Student: Which surface of the target does this nanobody cover?

Tutor: A largely hydrophobic patch on archaeal large ribosomal subunit protein uL23, where helices meet a short strand. Every structure and binding outcome here is computed, not measured.

Student: These are the starting sequences, each numbered sequentially rather than by an antibody scheme.

Target: MEPYEVLLYSLMTEKAVGMASSENKLTFAVSKIANKEEIATAVEKAYKVKVKGVVTQRTFKGLKKAIVKLDPQFSAEEIASRIGAF

Nanobody: QVQLVESGGGLVQAGGSLRLSCAASGRTEFLQSMGWFRQAQGKEREFVATISFIGGGTYYTNSVKGRFTISRDDATNTVYLQMNSLKPEDTAIYYCAASHNFGSRRIQSAEGMNYWGQGTQVTVSS

Every edit is in the nanobody, and each mutant is compared with the baseline, the best design so far. What about p.Asn101Lys, p.Phe102Met and p.Tyr115Arg in CDR3? Asn101 grazes target Leu8 and Tyr9, and Tyr115 has no steady contact. Phe102 packs against target Leu7, Leu8, Phe28, Ala46 and Tyr47, with a backbone hydrogen bond to Leu8.

Tutor: This mutant is predicted to weaken binding greatly, with no reliable pose. Methionine may fill that hollow less well than a ring, though either new charge could contribute.

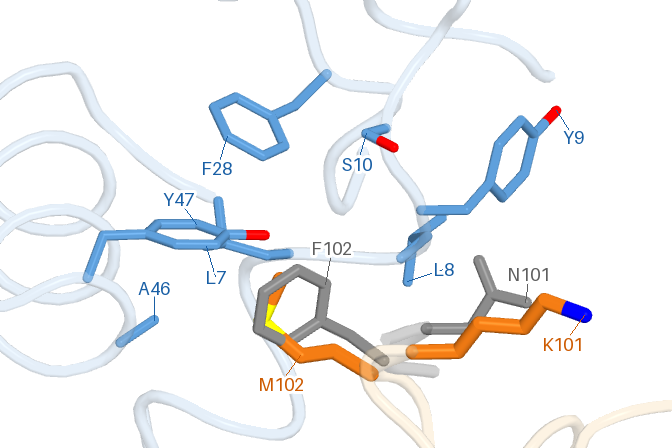
Edits p.Phe102Met and p.Asn101Lys near target Leu8 and Tyr47, with old side chains gray, new ones orange and target residues blue. Dashes in these pictures mark polar contacts in a single prediction; a bond that most other predictions lack is treated as absent in the text.

Student: And p.Ser52Arg with p.Ile54Arg in CDR2? Both old residues touch target Tyr4, and Ile54 also meets Pro3 and Ala46.

Tutor: The pair is expected to enhance affinity and becomes the baseline. Arg52 packs on Tyr4, while Arg54 has no steady contact. Elsewhere, nanobody Gln1 and His100 gain hydrogen bonds to the target backbone and Asn101 settles against target Tyr9, but Gln32 releases target Ala46. Arginine may suit an aromatic neighbour, though neither edit is isolated.

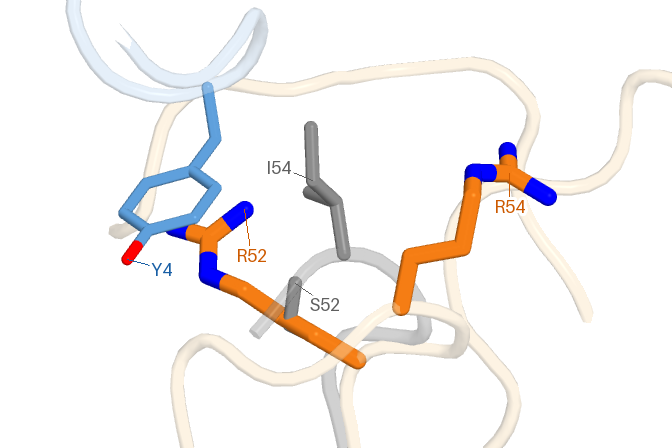
Edits p.Ser52Arg and p.Ile54Arg with target Tyr4, the old binder laid onto the new pose.

Student: What of p.Glu29Tyr, p.Phe30Leu and p.Gly56Pro? In CDR1, Glu29 forms a salt bridge with target Arg82, and Phe30 nestles against target Tyr47, Ile79, Arg82 and Ile83. Gly56 in CDR2 brushes target Tyr4.

Tutor: Expect a much weaker binder, without a credible pose. Tyrosine cannot form the salt bridge, and leucine may fit the hydrophobic cluster poorly.

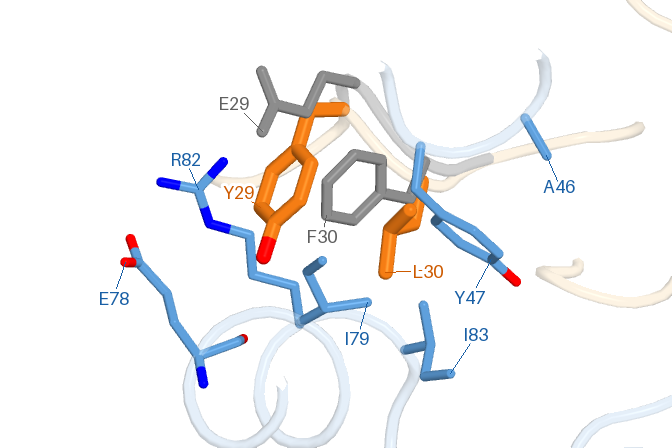
Edits p.Phe30Leu and p.Glu29Tyr near target Tyr47 and Arg82, laid onto the earlier pose.

Student: Suppose p.Glu29Lys and p.Phe30Leu alter those same CDR1 contacts, while p.Asn101Arg changes the residue on target Tyr9?

Tutor: That is predicted to weaken binding sharply, leaving placement uncertain. Lysine probably repels target Arg82, although the leucine is again a suspect.

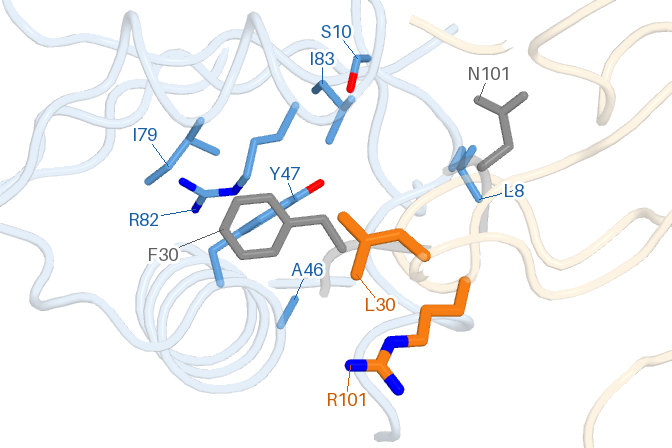
Edits p.Phe30Leu and p.Asn101Arg near target Leu8, Tyr47 and Ile83.

Student: How about p.Arg27Tyr with p.Phe30Asn? Phe30 sits in its cluster, while Arg27 in CDR1 pairs with target Glu78 and lies against the like-charged Arg82.

Tutor: They are expected to reduce affinity severely, and no convincing complex emerges. Small, polar asparagine seems ill suited to hydrophobic neighbours.

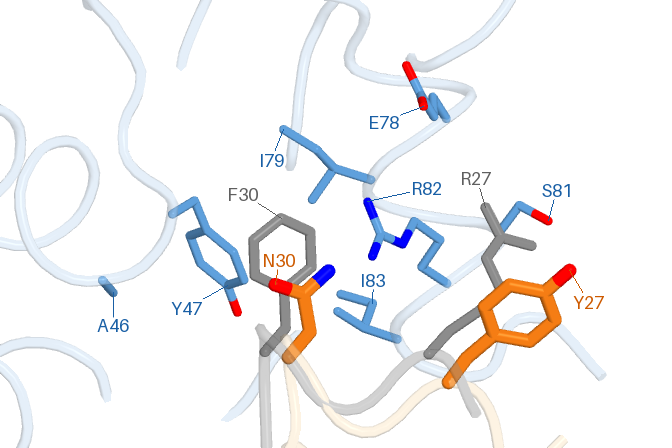
Edits p.Phe30Asn and p.Arg27Tyr near target Tyr47, Glu78 and Arg82.

Student: And p.Arg27Ile, p.Arg106Phe and p.Tyr115Ala? Arg27 lies by target Glu78 and Arg82. In CDR3, Arg106 packs on and hydrogen-bonds to target Tyr9, and Tyr115 now hydrogen-bonds to the backbone of target Arg82.

Tutor: This is expected to be a stronger binder, so all three carry forward. Phe106 keeps the Tyr9 packing, while Ile27 and Ala115 touch the target only lightly. Nanobody Val2, Leu31 and Ala98 now pack on target Phe86, though the Gln1 and His100 hydrogen bonds disappear. Plausibly, isoleucine relieves repulsion and alanine makes room for Phe86.

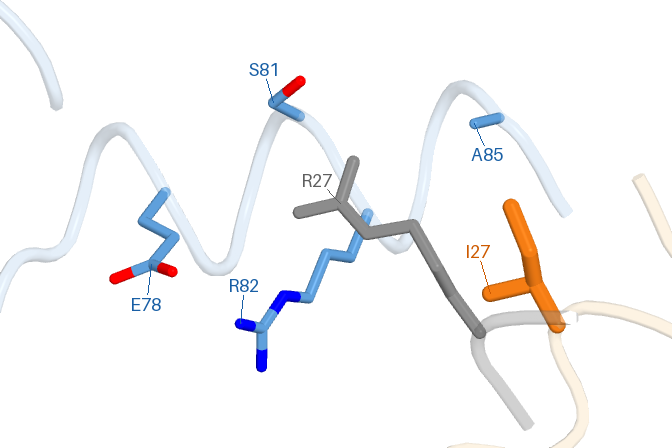
Edit p.Arg27Ile near target Glu78, Arg82 and Ala85.

Student: What about p.Arg52Trp, on target Tyr4, with p.Ala115Val, at the edge of target Phe86?

Tutor: Together they are predicted to weaken binding markedly, with no dependable pose. Either bulkier shape might crowd its aromatic neighbour.

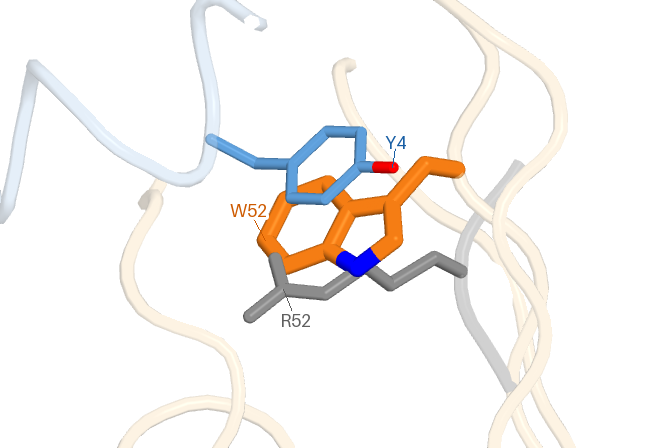
Edit p.Arg52Trp beside target Tyr4.

Student: Consider p.His100Gly, p.Asn101Glu and p.Phe106Ser. His100 in CDR3 rests on target Ile83 and Phe86, and the other two on target Tyr9.

Tutor: A far weaker binder is expected, and its position is unresolved. Glycine and serine probably give up too much packing surface.

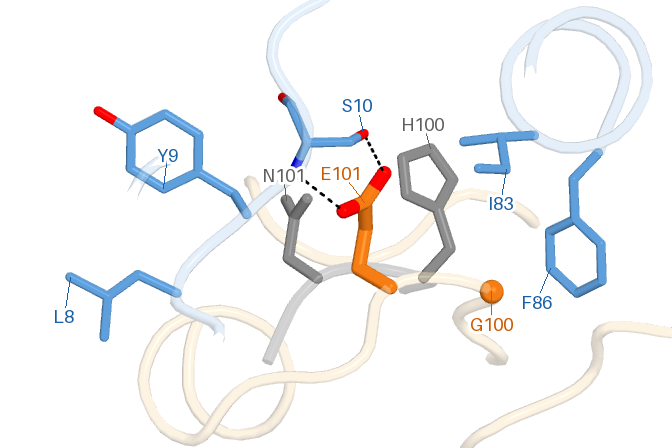
Edits p.Asn101Glu and p.His100Gly near target Tyr9, Ile83 and Phe86.

Student: And p.Arg52Lys with p.Phe106Leu, where the old residues meet target Tyr4 and Tyr9 respectively?

Tutor: These are expected to reduce affinity, so the baseline stands. Leu106 still packs on Tyr9, but Lys52 only skims Tyr4, which nanobody Arg54 now contacts. Lysine lacks arginine's flat guanidinium group, which may explain the loss.

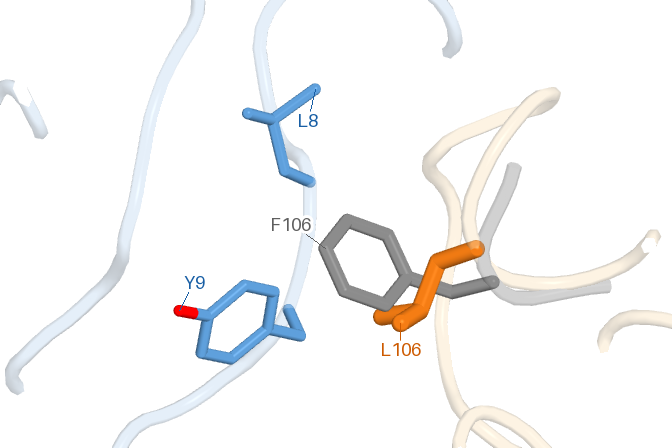
Edit p.Phe106Leu beside target Leu8 and Tyr9.

Student: What happens with p.Phe30Gly, amid target Tyr47, Ile79, Arg82 and Ile83, plus p.Phe106Ile on target Tyr9?

Tutor: The mutant is predicted to weaken binding drastically and finds no trustworthy pose. Glycine presumably leaves a hole in the cluster.

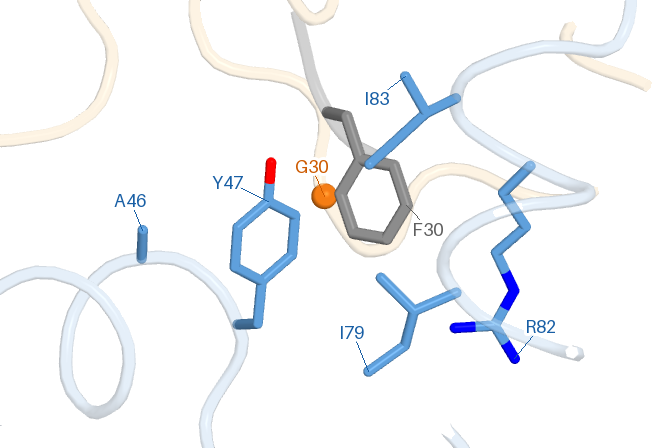
Edit p.Phe30Gly among target Tyr47, Ile79 and Ile83.

Student: Take p.Ile27Arg with p.His100Trp. Ile27 brushes target Arg82, Ala85 and Phe86, while His100 leans on target Ile83 and Phe86.

Tutor: They are expected to reduce affinity steeply, with no settled arrangement. Arginine may restore the repulsion, and tryptophan may be too large.

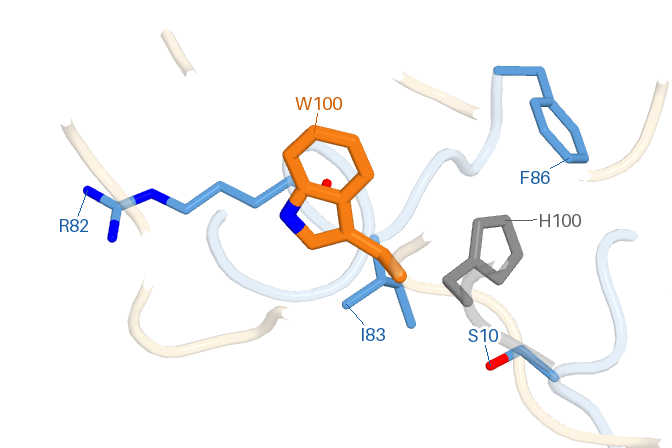
Edit p.His100Trp near target Ile83 and Phe86.

Student: How about p.Phe30Met, in the cluster around target Tyr47 and Ile83, with p.Phe106Leu on target Tyr9?

Tutor: This pair is predicted to strengthen binding greatly and becomes the baseline. Met30 keeps all four partners and adds target Phe86, while Leu106 stays on Tyr9. A long, flexible, unbranched side chain may fit the cluster best. The leucine also appears in a mutant with weaker predicted binding, which points toward methionine without isolating it.

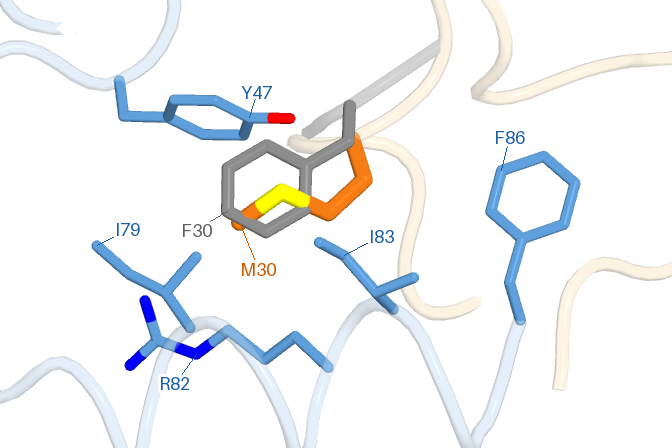
Edit p.Phe30Met among target Tyr47, Ile79, Arg82, Ile83 and Phe86.

Student: And p.Gly103Tyr with p.Ala115Val? Gly103 in CDR3 makes a backbone hydrogen bond with target Leu8, and Ala115 now packs on target Phe86.

Tutor: Expect a much weaker binder, lacking a reliable pose. Tyrosine could obstruct the backbone pairing, and valine could crowd Phe86.

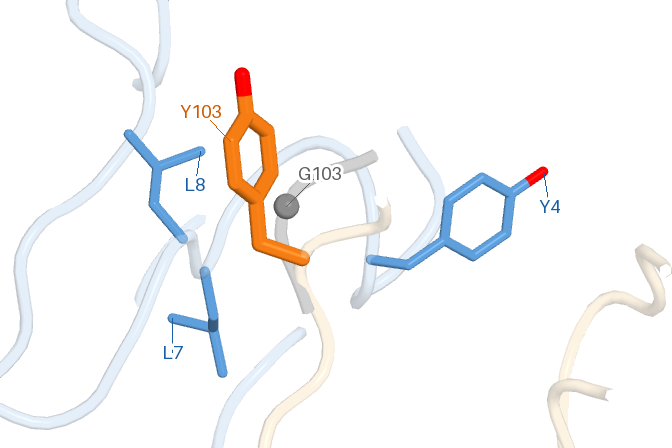
Edit p.Gly103Tyr near target Tyr4, Leu7 and Leu8.

Student: What of p.Arg52Tyr, on target Tyr4, with p.Ser99Asn, where CDR3 grazes target Phe86?

Tutor: These are predicted to weaken binding heavily, with no clear docking position. Perhaps a ring cannot mimic arginine here, but the contacts do not settle the cause.

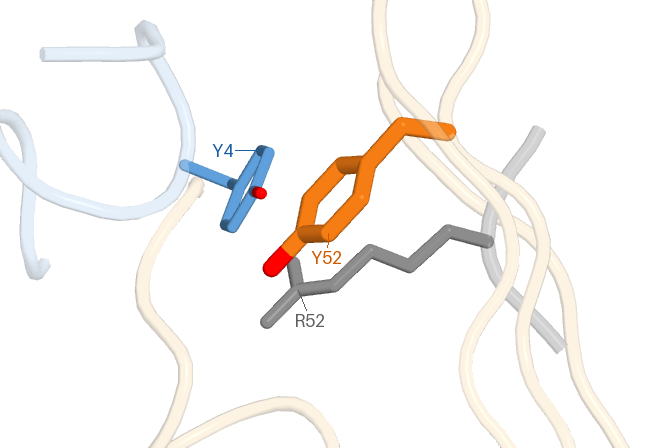
Edit p.Arg52Tyr beside target Tyr4.

Student: Suppose p.His100Leu changes the contact with target Ile83 and Phe86, and p.Asn101His the one with target Tyr9?

Tutor: That is expected to reduce affinity substantially, and the pose is uncertain. Shape may matter more than hydrophobicity here, but neither position is ever changed alone.

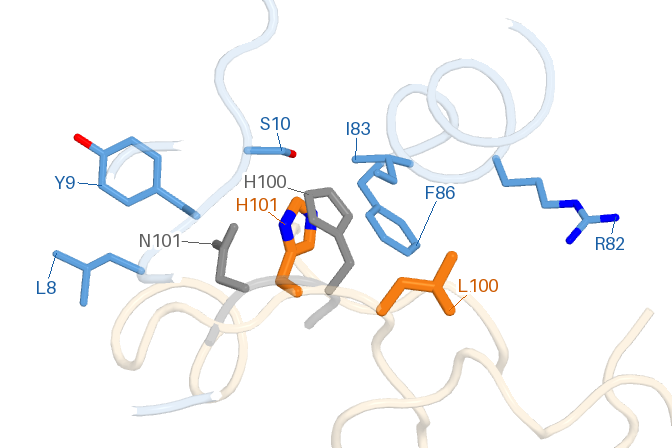
Edits p.His100Leu and p.Asn101His near target Tyr9, Ile83 and Phe86.

Student: And p.Met30Tyr, in the cluster that now includes target Phe86, with p.Arg52Asn on target Tyr4?

Tutor: A far weaker binder is expected, without a convincing complex. Tyrosine might bury its hydroxyl unfavorably, and asparagine lacks arginine's reach.

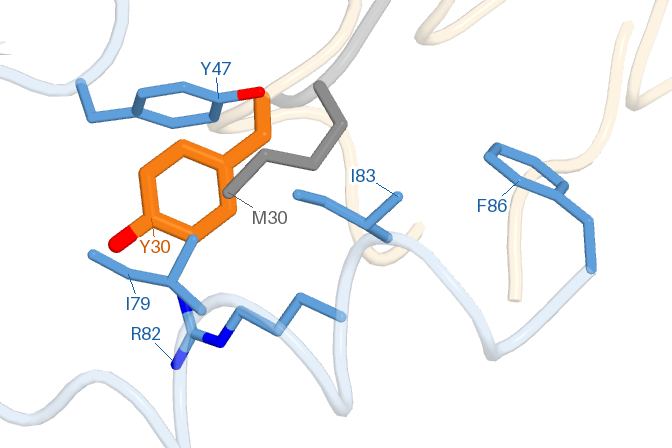
Edit p.Met30Tyr among target Tyr47, Ile83 and Phe86.

Student: What about p.Ser99Pro with p.Phe102Asp? Ser99 skims target Phe86. Phe102 packs on target Tyr4, Leu7, Leu8, Ala46 and Tyr47, and pairs with the Leu8 backbone.

Tutor: They are predicted to weaken binding severely, leaving no credible pose. Aspartate would put charge in a hydrophobic hollow, and proline may distort the loop.

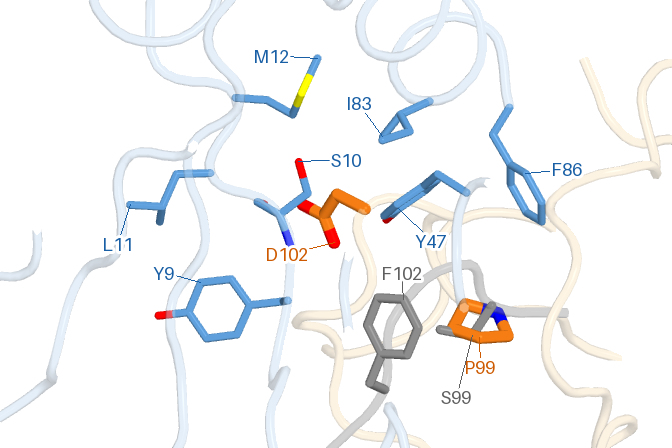
Edits p.Phe102Asp and p.Ser99Pro near target Tyr9, Tyr47 and Phe86, laid onto the earlier pose.

Student: Which design comes out best overall?

Tutor: The one carrying p.Arg27Ile, p.Phe30Met, p.Ser52Arg, p.Ile54Arg, p.Arg106Leu and p.Tyr115Ala. It is expected to be a much stronger binder than the start, with a confidently modelled interface.

Its sequence is: QVQLVESGGGLVQAGGSLRLSCAASGITEMLQSMGWFRQAQGKEREFVATIRFRGGGTYYTNSVKGRFTISRDDATNTVYLQMNSLKPEDTAIYYCAASHNFGSRLIQSAEGMNAWGQGTQVTVSS

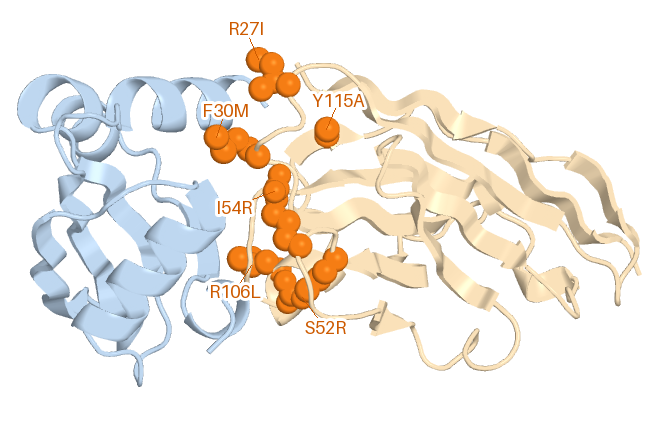
The whole final complex, target pale blue and binder pale orange, with side chains that differ from the start as orange spheres.

Student: So what does this target want from a binder?

Tutor: The predictions favor two hydrophobic anchors on the nanobody: Met30 among target Tyr47, Ile79, Ile83 and Phe86, and Phe102 against target Leu7, Leu8 and Tyr47. Phe102 and Gly103 also pair with the target's Leu8 backbone.

Around them, the favored design places Glu29 and an uncharged Ile27 by target Arg82, His100 and a small Ala115 on target Phe86, Arg52 on target Tyr4, and Asn101 and Leu106 on target Tyr9.

Because the edits come in groups, the warnings are tentative. The predictions argue against small or polar residues at the anchors, leucine at position 30, positive charge facing target Arg82, replacing Arg52, and extra bulk at positions 100, 103 and 115.